A cysteine followed by two prolines marks one edge of the site on this target, a thioredoxin family protein from a Chloroflexota bacterium. The binder is a nanobody. All structures and binding effects here come from computation rather than measurement.

Target: MEQHMIELQILSTPDCPPCEIAMRIAQKLQGEFPDLSIEKIDMIEHPEVSVQYRIFSAPGVVINGKLEFVGAPKEKQLREKLRQIVTSAGA

Starting nanobody: EVQLVESGGGLVQPGGSLRLSCVGSGRFTSSDYLGWYRQAPGQEPEFLARIYSSGTTKYADSVKGRFTISRDLAKSTVYLQMDYLKPEDTAVYYCNAFFTRTGRIAWGQGTQVTVSS

This is the structural model for those sequences.
């Protein structure tokens, strides 16, 4: 097992422009992080998720089970977080 | 920032009824999603009911037929009518709201419901 998957979940609601921005940023970064897996979770359809993370705003960006951002992150901020996770998970 | 405040909890005998209210400090609109959850000590939170922006409702199987969610947008209030209460319904009950206009999600502090003889 040479690499670790990075599981990124976008906690979203219907008709959420910031959720779409977060999704596009994450998809763009897949080119830099080939082990990045992206999943969109509709919090209206899966309400338990909003309780689990106690989120106060959409979108939520959960990476490997940890809520890392609330709101659409800047591309630079998400890239830096992913780099930190890759470095930590490489051990 | 909208705050949610639950009320109407208390001690009730098995088979009894309670009506919970949740008042928002700001207005709810017909485009907002309003719902109820509960959590018993040491348990995961459980979804109970939601009113969707369409006005359609959804219930967890555990409460379907016994609980009824409703809203009064003019009073910025969401209700949970709970009938045929069982000891298993003992929990802290929370309301929540998804505000589609702002993307914000609000949770109340909870109200205790205890079903015991």
């Amino acid at each position: 097992m040479e690499q670790h998957m990075i599981e990124l979940q976008i906690l979203s609601t219907p008709d959420c422009p910031p959720c779409e921005i977060a999704m596009r940023i994450a998809q763009k970064l897949q080119g830099e992080f080939p082990d990045l897996s992206i999943e969109k979770i509709d919090m209206i359809e899966h309400p338990e998720v909003s309780v689990q993370y106690r989120i106060f705003s959409a979108p939520g960006v959960v990476i490997n089970g940890k809520l890392e951002f609330v709101g659409a992150p800047k591309e630079k901020q998400l890239r830096e977080k992913l780099r930190q996770i890759v470095t930590s998970a490489g051990a | 920032e909208v705050q949610l405040v639950e009320s109407g909890g208390g001690l009730v005998q098995p088979g009894g009824s309670l009506r919970l209210s949740c008042v928002g400090s700001g207005r709810f609109t017909s485009s907002d999603y309003l719902g109820w959850y509960r959590q018993a000590p040491g348990q995961e939170p459980e979804f109970l009911a939601r009113i969707y922006s369409s006005g359609t409702t959804k219930y967890a199987d555990s409460v379907k037929g016994r609980f009824t969610i409703s809203r009064d947008l003019a009073k910025s209030t969401v209700y949970l009518q709970m009938d045929y209460l069982k000891p298993e319904d003992t929990a802290v009950y929370y309301c929540n709201a998804f505000f589609t206009r702002t993307g914000r999600i609000a949770w109340g502090q909870g109200t205790q419901v205890t079903v015991s003889s």

Numbering runs sequentially along each chain, not by an antibody scheme. Mutations are always in the binder, and each variant is compared with its parent, the best design so far.

Arg104→Asn changes a CDR3 residue that only grazes target Phe56 and Ser57. It is predicted to be tolerated, without benefit, so the parent stays. Asparagine brushes the same pair, suggesting that this side chain contributes little.

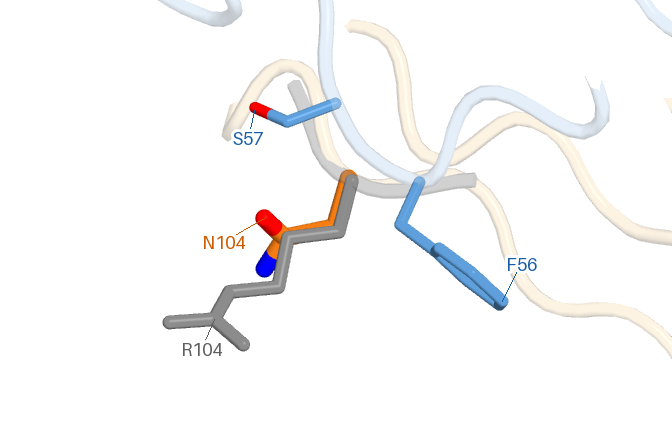
Arg104→Asn beside target Phe56 and Ser57, with the old side chain gray, the new one orange and target residues blue. Throughout, dashed lines are the polar contacts of just the one model drawn; the discussion ignores those that don't recur across predictions.

Tyr33→Leu + Ile105→Tyr alters a CDR1 contact with target Ile44 and a CDR3 residue lying against target Met43, Ile55, Phe56 and Ser57. The variant underperforms in silico. No reliable pose emerges, so the cause remains open.

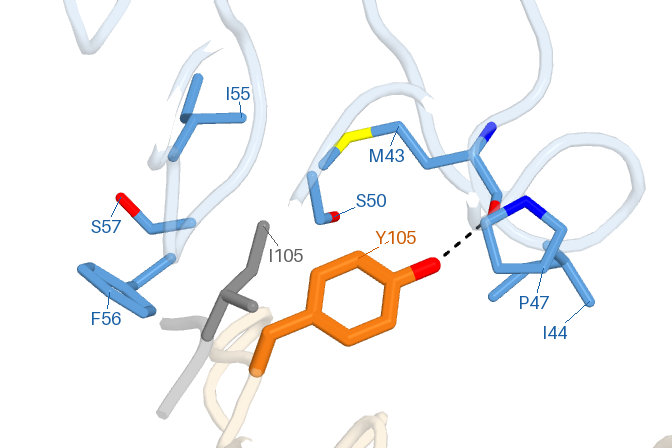
Ile105→Tyr among target Met43, Ile55, Phe56 and Ser57.

Gly103→Tyr adds a side chain where the CDR3 backbone hydrogen-bonds to target Ser57 and Ala58. It is predicted to strengthen binding greatly and is carried forward. The ring covers target Cys16, Pro17, Pro18 and Ala58 while the Ala58 backbone bond survives. Aromatic faces stack well on prolines, which probably helps, as may a new salt bridge between binder Arg50 and target Glu45.

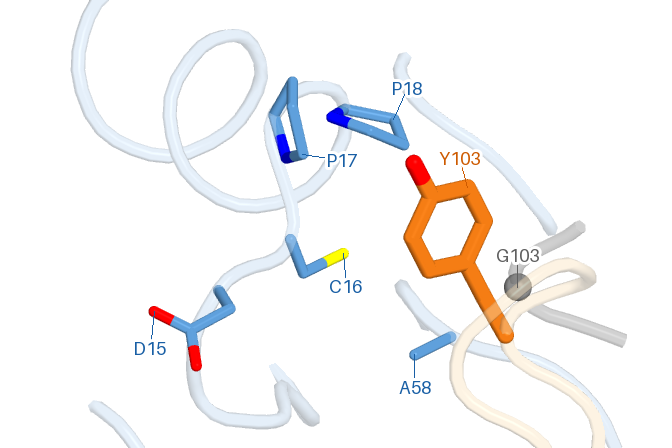
Gly103→Tyr beside target Cys16, Pro17, Pro18 and Ala58.

Asn96→Phe + Phe98→Tyr changes two CDR3 residues, the first skimming target Pro47 and the second resting on target Thr13 and Ile44. The calculation favors the pair, and both join the parent. Phe96 meets target Ile44, while Tyr98 keeps its packing and hydrogen-bonds to target Thr13 and the Pro14 backbone. Added nonpolar burial and a well-placed hydroxyl may both contribute.

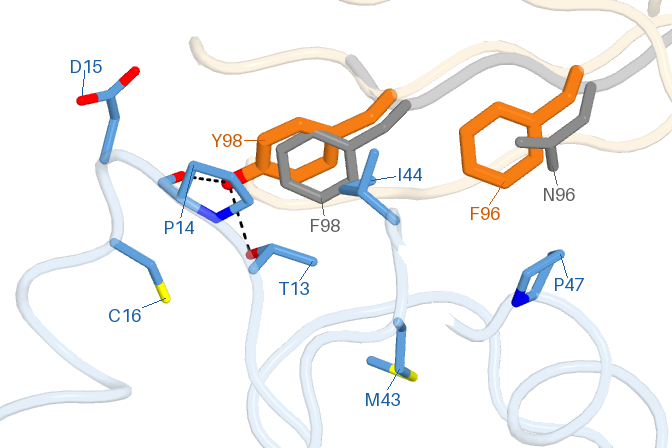
Asn96→Phe + Phe98→Tyr near target Thr13, Pro14, Ile44 and Pro47.

Tyr52→Asp replaces a CDR2 residue hydrogen-bonded to target Glu45. The change is predicted to be neutral and is not kept. Aspartate makes no lasting contact, so that bond appears dispensable.

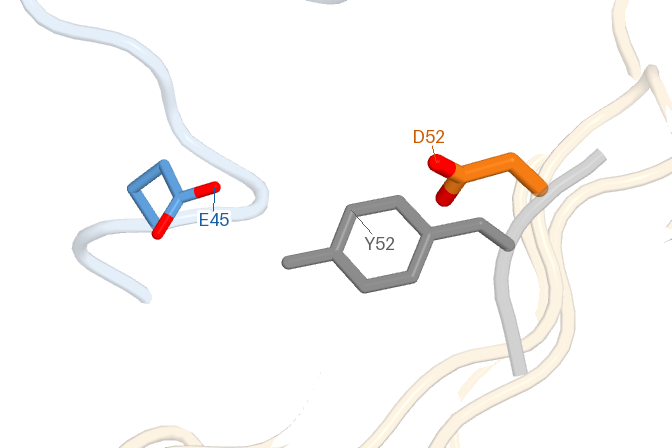
Tyr52→Asp near target Glu45.

Tyr98→Glu puts an acid in place of the ring contacting target Thr13, Pro14 and Ile44. This is predicted to be severely damaging. Glutamate makes only glancing contacts and the nanobody shifts, probably because a flexible, charged group cannot replace the ring's packing or donate to a backbone carbonyl.

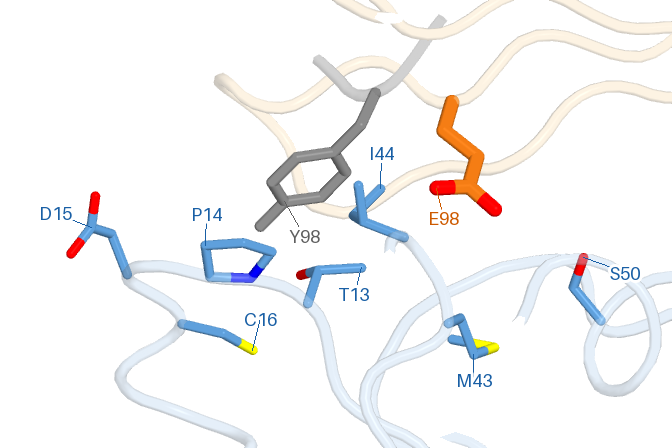
Tyr98→Glu beside target Thr13, Pro14 and Ile44.

Phe96→Asn + Tyr98→Gly removes two rings from target Ile44, along with the hydroxyl bonded to target Thr13 and Pro14. The variant underperforms badly in silico. It has no dependable pose, plausibly because so much packing surface disappears.

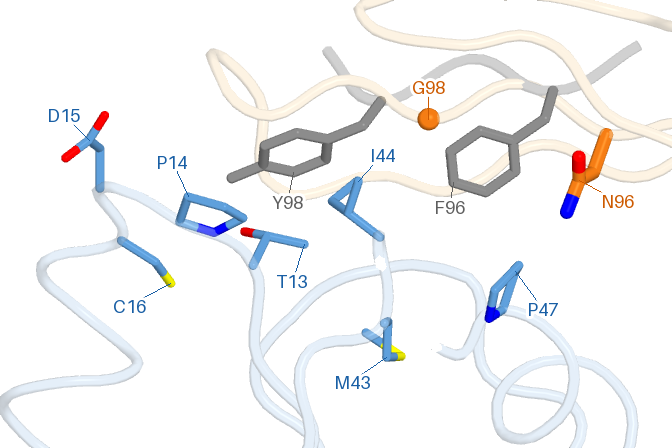
Phe96→Asn + Tyr98→Gly near target Thr13, Pro14 and Ile44.

Arg50→Asp reverses the charge of a CDR2 residue that forms a salt bridge with target Glu45, leans on target Ile44 and bonds to its backbone. The calculation strongly favors it, making this the new parent. Aspartate itself hardly reaches Ile44, but the framework gains contacts: binder Glu44, Pro45 and Phe47 meet target Glu48, Pro47 and Ile44, respectively. Removing the long arginine may let the framework settle closer, although the contacts do not fully explain so large a gain.

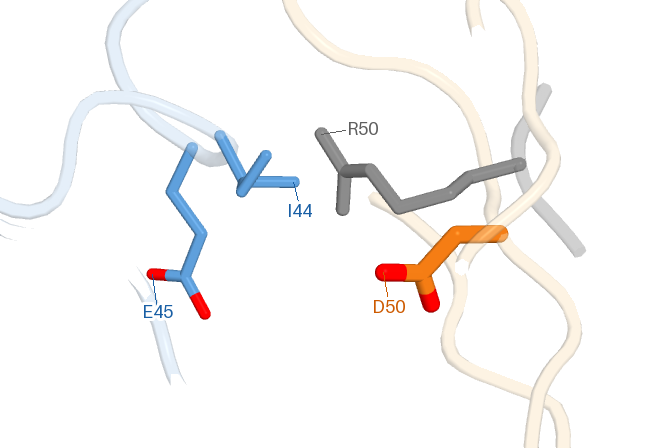
Arg50→Asp beside target Ile44 and Glu45.

Tyr98→Arg exchanges the ring on target Thr13, Pro14 and Ile44 for a long cation. Binding is predicted to weaken sharply. Arginine preserves the hydrogen bonds but loses the packing against Pro14 and Ile44, suggesting that those bonds alone are insufficient.

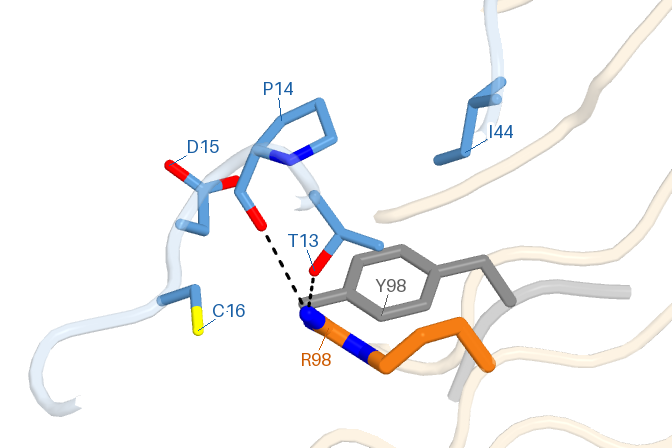
Tyr98→Arg beside target Thr13, Pro14 and Ile44.

Thr100→Tyr + Ile105→Phe enlarges a CDR3 residue grazing target Asp15 and another now seated on target Met43 and Ile44. The pair is heavily disfavored by the calculation. Tyr100 lies against Asp15, while Phe105 touches target Met43, Ser50 and Phe56 but leaves Ile44. A ring may fit position 105 poorly, though either mutation could be responsible.

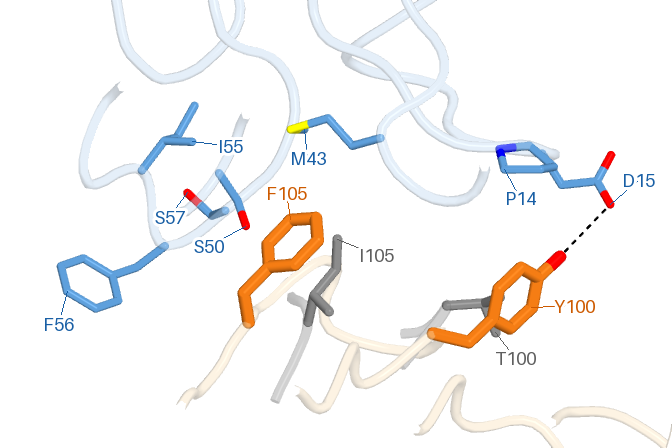
Thr100→Tyr + Ile105→Phe near target Asp15, Met43, Ser50 and Phe56.

Tyr98→Lys + Tyr103→Trp replaces the tyrosine on target Thr13, Pro14 and Ile44 and the one over the target's cysteine, proline pair and Ala58. In silico, the variant underperforms by a wide margin. Lysine bonds to the target backbone but loses the Thr13 hydrogen bond, and tryptophan gives up packing on Ala58. Both losses may matter.

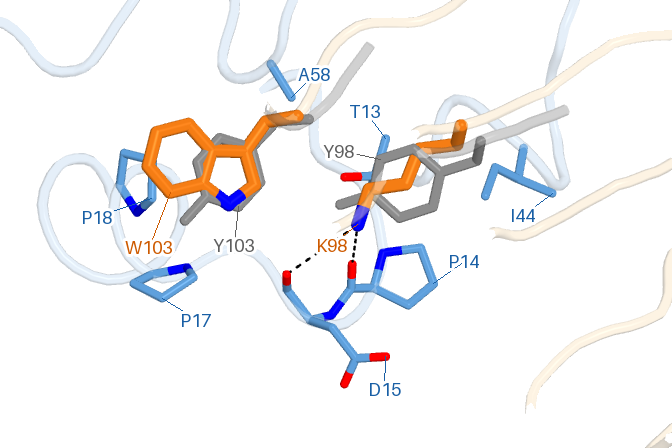
Tyr98→Lys + Tyr103→Trp near target Thr13, Pro14, Pro17, Pro18 and Ala58.

Tyr103→Phe + Ile105→Thr strips the hydroxyl from the ring on the target's proline pair and shortens the residue on target Met43 and Ile44. The combination is predicted to be very damaging. Both backbone bonds persist, but threonine loses the isoleucine's packing and phenylalanine no longer rests on target Ala58. Reduced nonpolar contact is a likely cause.

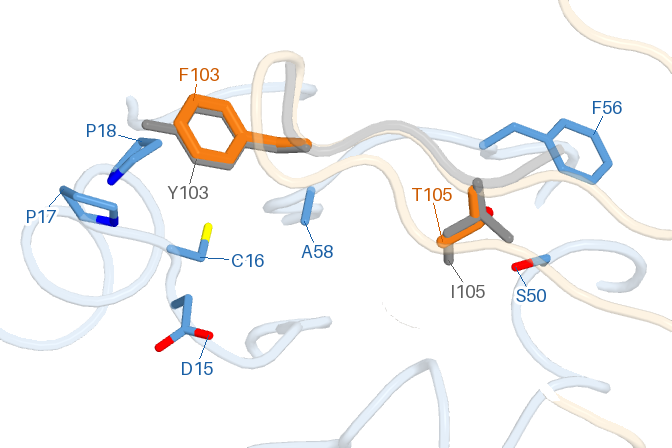
Tyr103→Phe + Ile105→Thr near target Pro17, Pro18, Phe56 and Ala58.

Tyr103→His + Ile105→Leu puts a smaller ring at the target's proline pair and an isomer in place of the side chain on target Met43 and Ile44. The calculation strongly disfavors it. Histidine loses target Pro17, and leucine trades Ile44 for target Phe56. Shape may count as much as hydrophobicity, though the two effects cannot be separated.

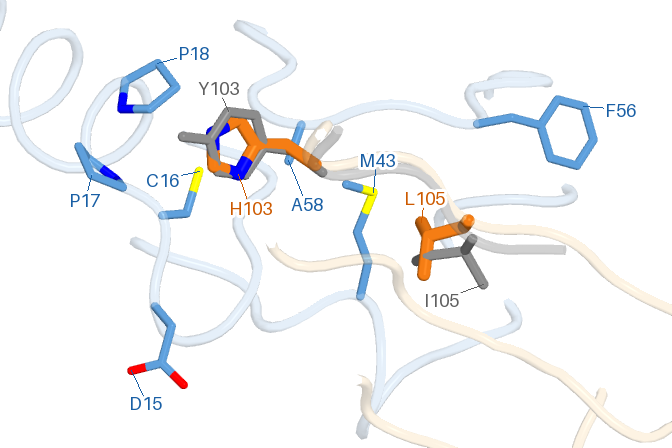
Tyr103→His + Ile105→Leu near target Pro17, Pro18, Met43 and Phe56.

Phe96→Asn restores the starting residue where the ring touches target Ile44. The reversion is predicted to weaken binding greatly. Asparagine finds no stable partner, and binder Phe47 and Ile105 also lose Ile44. This single mutation isolates the value of Phe96, which seems to hold a hydrophobic cluster together.

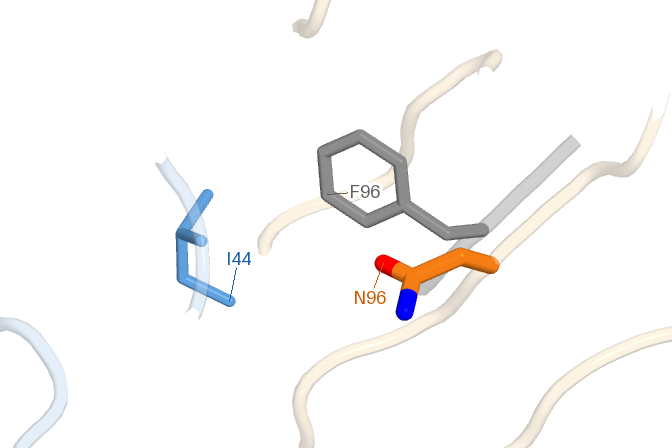
Phe96→Asn beside target Ile44.

Tyr98→Met + Arg104→Asn changes the ring bonded to target Thr13 and Pro14 and the residue skimming target Phe56 and Ser57. The variant underperforms markedly in silico. Methionine contacts target Thr13, Met43 and Ile44 without hydrogen bonds, while asparagine bonds to Ser57. Because Arg104→Asn is neutral in the starting design, losing the tyrosine is the likelier cause.

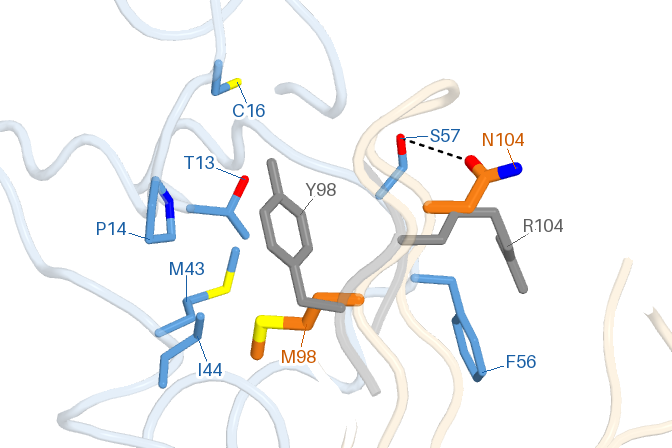
Tyr98→Met + Arg104→Asn near target Thr13, Pro14, Ile44 and Ser57.

Thr29→Tyr enlarges a CDR1 residue with no persistent target contact. Predicted binding is essentially unchanged, and the parent stays. Tyrosine makes no lasting contact either, apparently lying outside the interface.

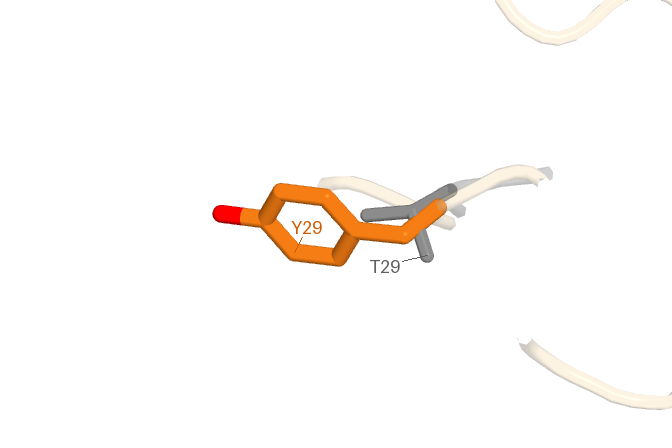
Thr29→Tyr, with no target residue near enough to draw.

Thr100→Lys + Ile105→Ala places a positive charge where threonine brushes target Asp15 and trims the side chain on target Met43 and Ile44. Together they are predicted to be highly damaging. Without a trustworthy pose, lost packing at position 105 is only a plausible explanation.

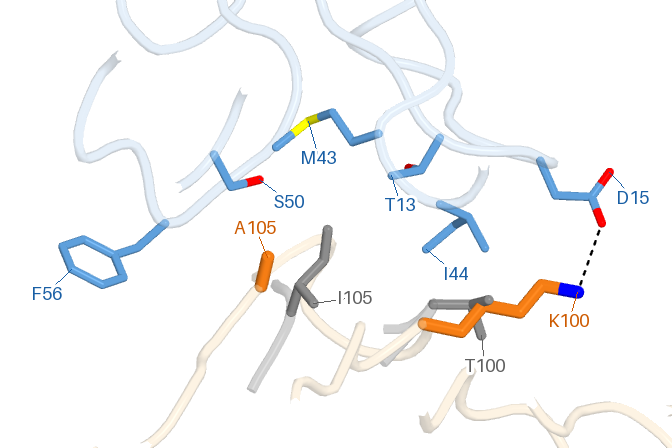
Thr100→Lys + Ile105→Ala near target Asp15, Met43 and Ile44.

Ile105→Pro alters the residue that touches target Met43 and Ile44 and pairs its backbone with target Phe56. It is strongly disfavored by the calculation. The pose is uncertain, but proline lacks an amide hydrogen and restricts the backbone, so it could disrupt that pairing.

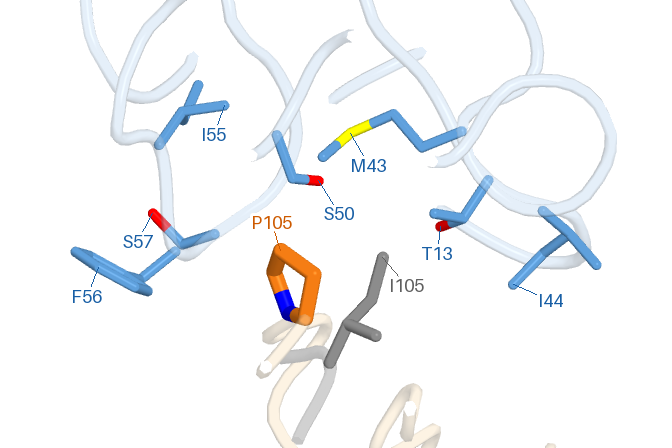
Ile105→Pro among target Met43, Ile44 and Phe56.

Lys58→Arg + Ile105→Gln changes a CDR2 salt-bridge partner of target Glu45 and the isoleucine against target Met43 and Ile44. Binding is predicted to weaken substantially. Arginine keeps the bridge, while glutamine leaves both nonpolar partners, resting on target Phe56 and bonding to target Ser50. The new polar contact probably cannot repay the lost burial, though arginine may share the cost.

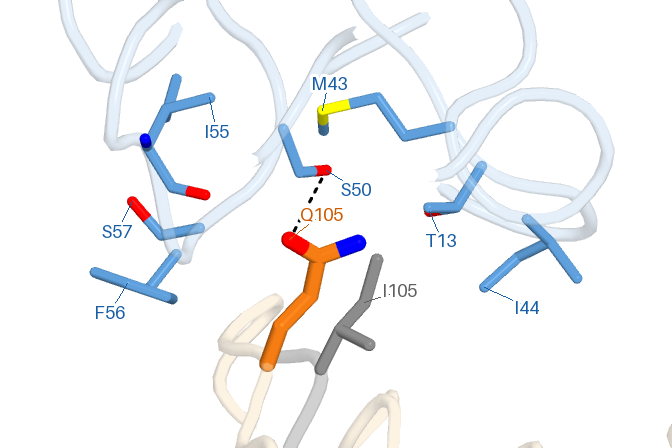
Ile105→Gln among target Met43, Ile44, Ser50 and Phe56.

The best design overall carries Arg50→Asp + Asn96→Phe + Phe98→Tyr + Gly103→Tyr and far outperforms the starting nanobody in silico.

Final nanobody: EVQLVESGGGLVQPGGSLRLSCVGSGRFTSSDYLGWYRQAPGQEPEFLADIYSSGTTKYADSVKGRFTISRDLAKSTVYLQMDYLKPEDTAVYYCFAYFTRTYRIAWGQGTQVTVSS

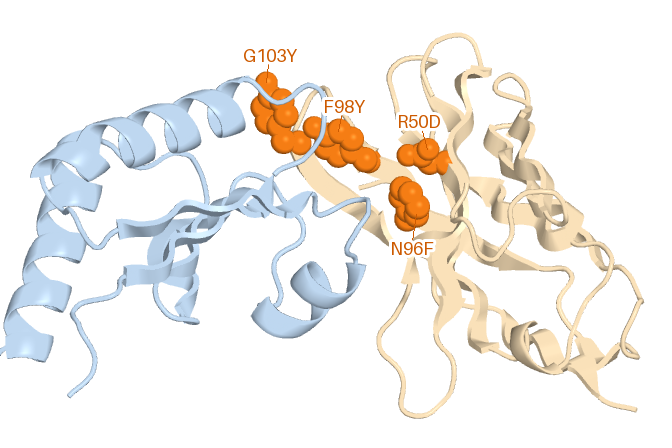
The final complex, with the target pale blue, the binder pale orange and side chains that differ from the start as orange spheres.

Against this target, the predictions favor a binder that surrounds target Ile44 with aromatic and aliphatic side chains: Phe96, Tyr98 and Ile105 from CDR3, joined by framework Tyr37 and Phe47. Binder position 98 does best with tyrosine, which combines ring packing with hydrogen bonds to target Thr13 and the Pro14 backbone. Position 103 favors a tyrosine over target Cys16, Pro17 and Pro18, and position 105 an isoleucine against target Met43 and Ile44, with their backbones bonded to target Ala58 and Phe56, respectively. Most alternatives at these two positions come paired with other mutations, so the finer preferences are less certain.

At binder position 50, the calculation prefers short aspartate to arginine, even at the price of a salt bridge, while binder Lys58 pairs with target Glu45. Binder positions 29, 52 and 104 appear tolerant of the single changes tried. The predictions argue against charged or flexible residues at 98, removing the ring at 96, leaving glycine at 103, and placing proline, or probably any small, polar or bulky substitute, at 105.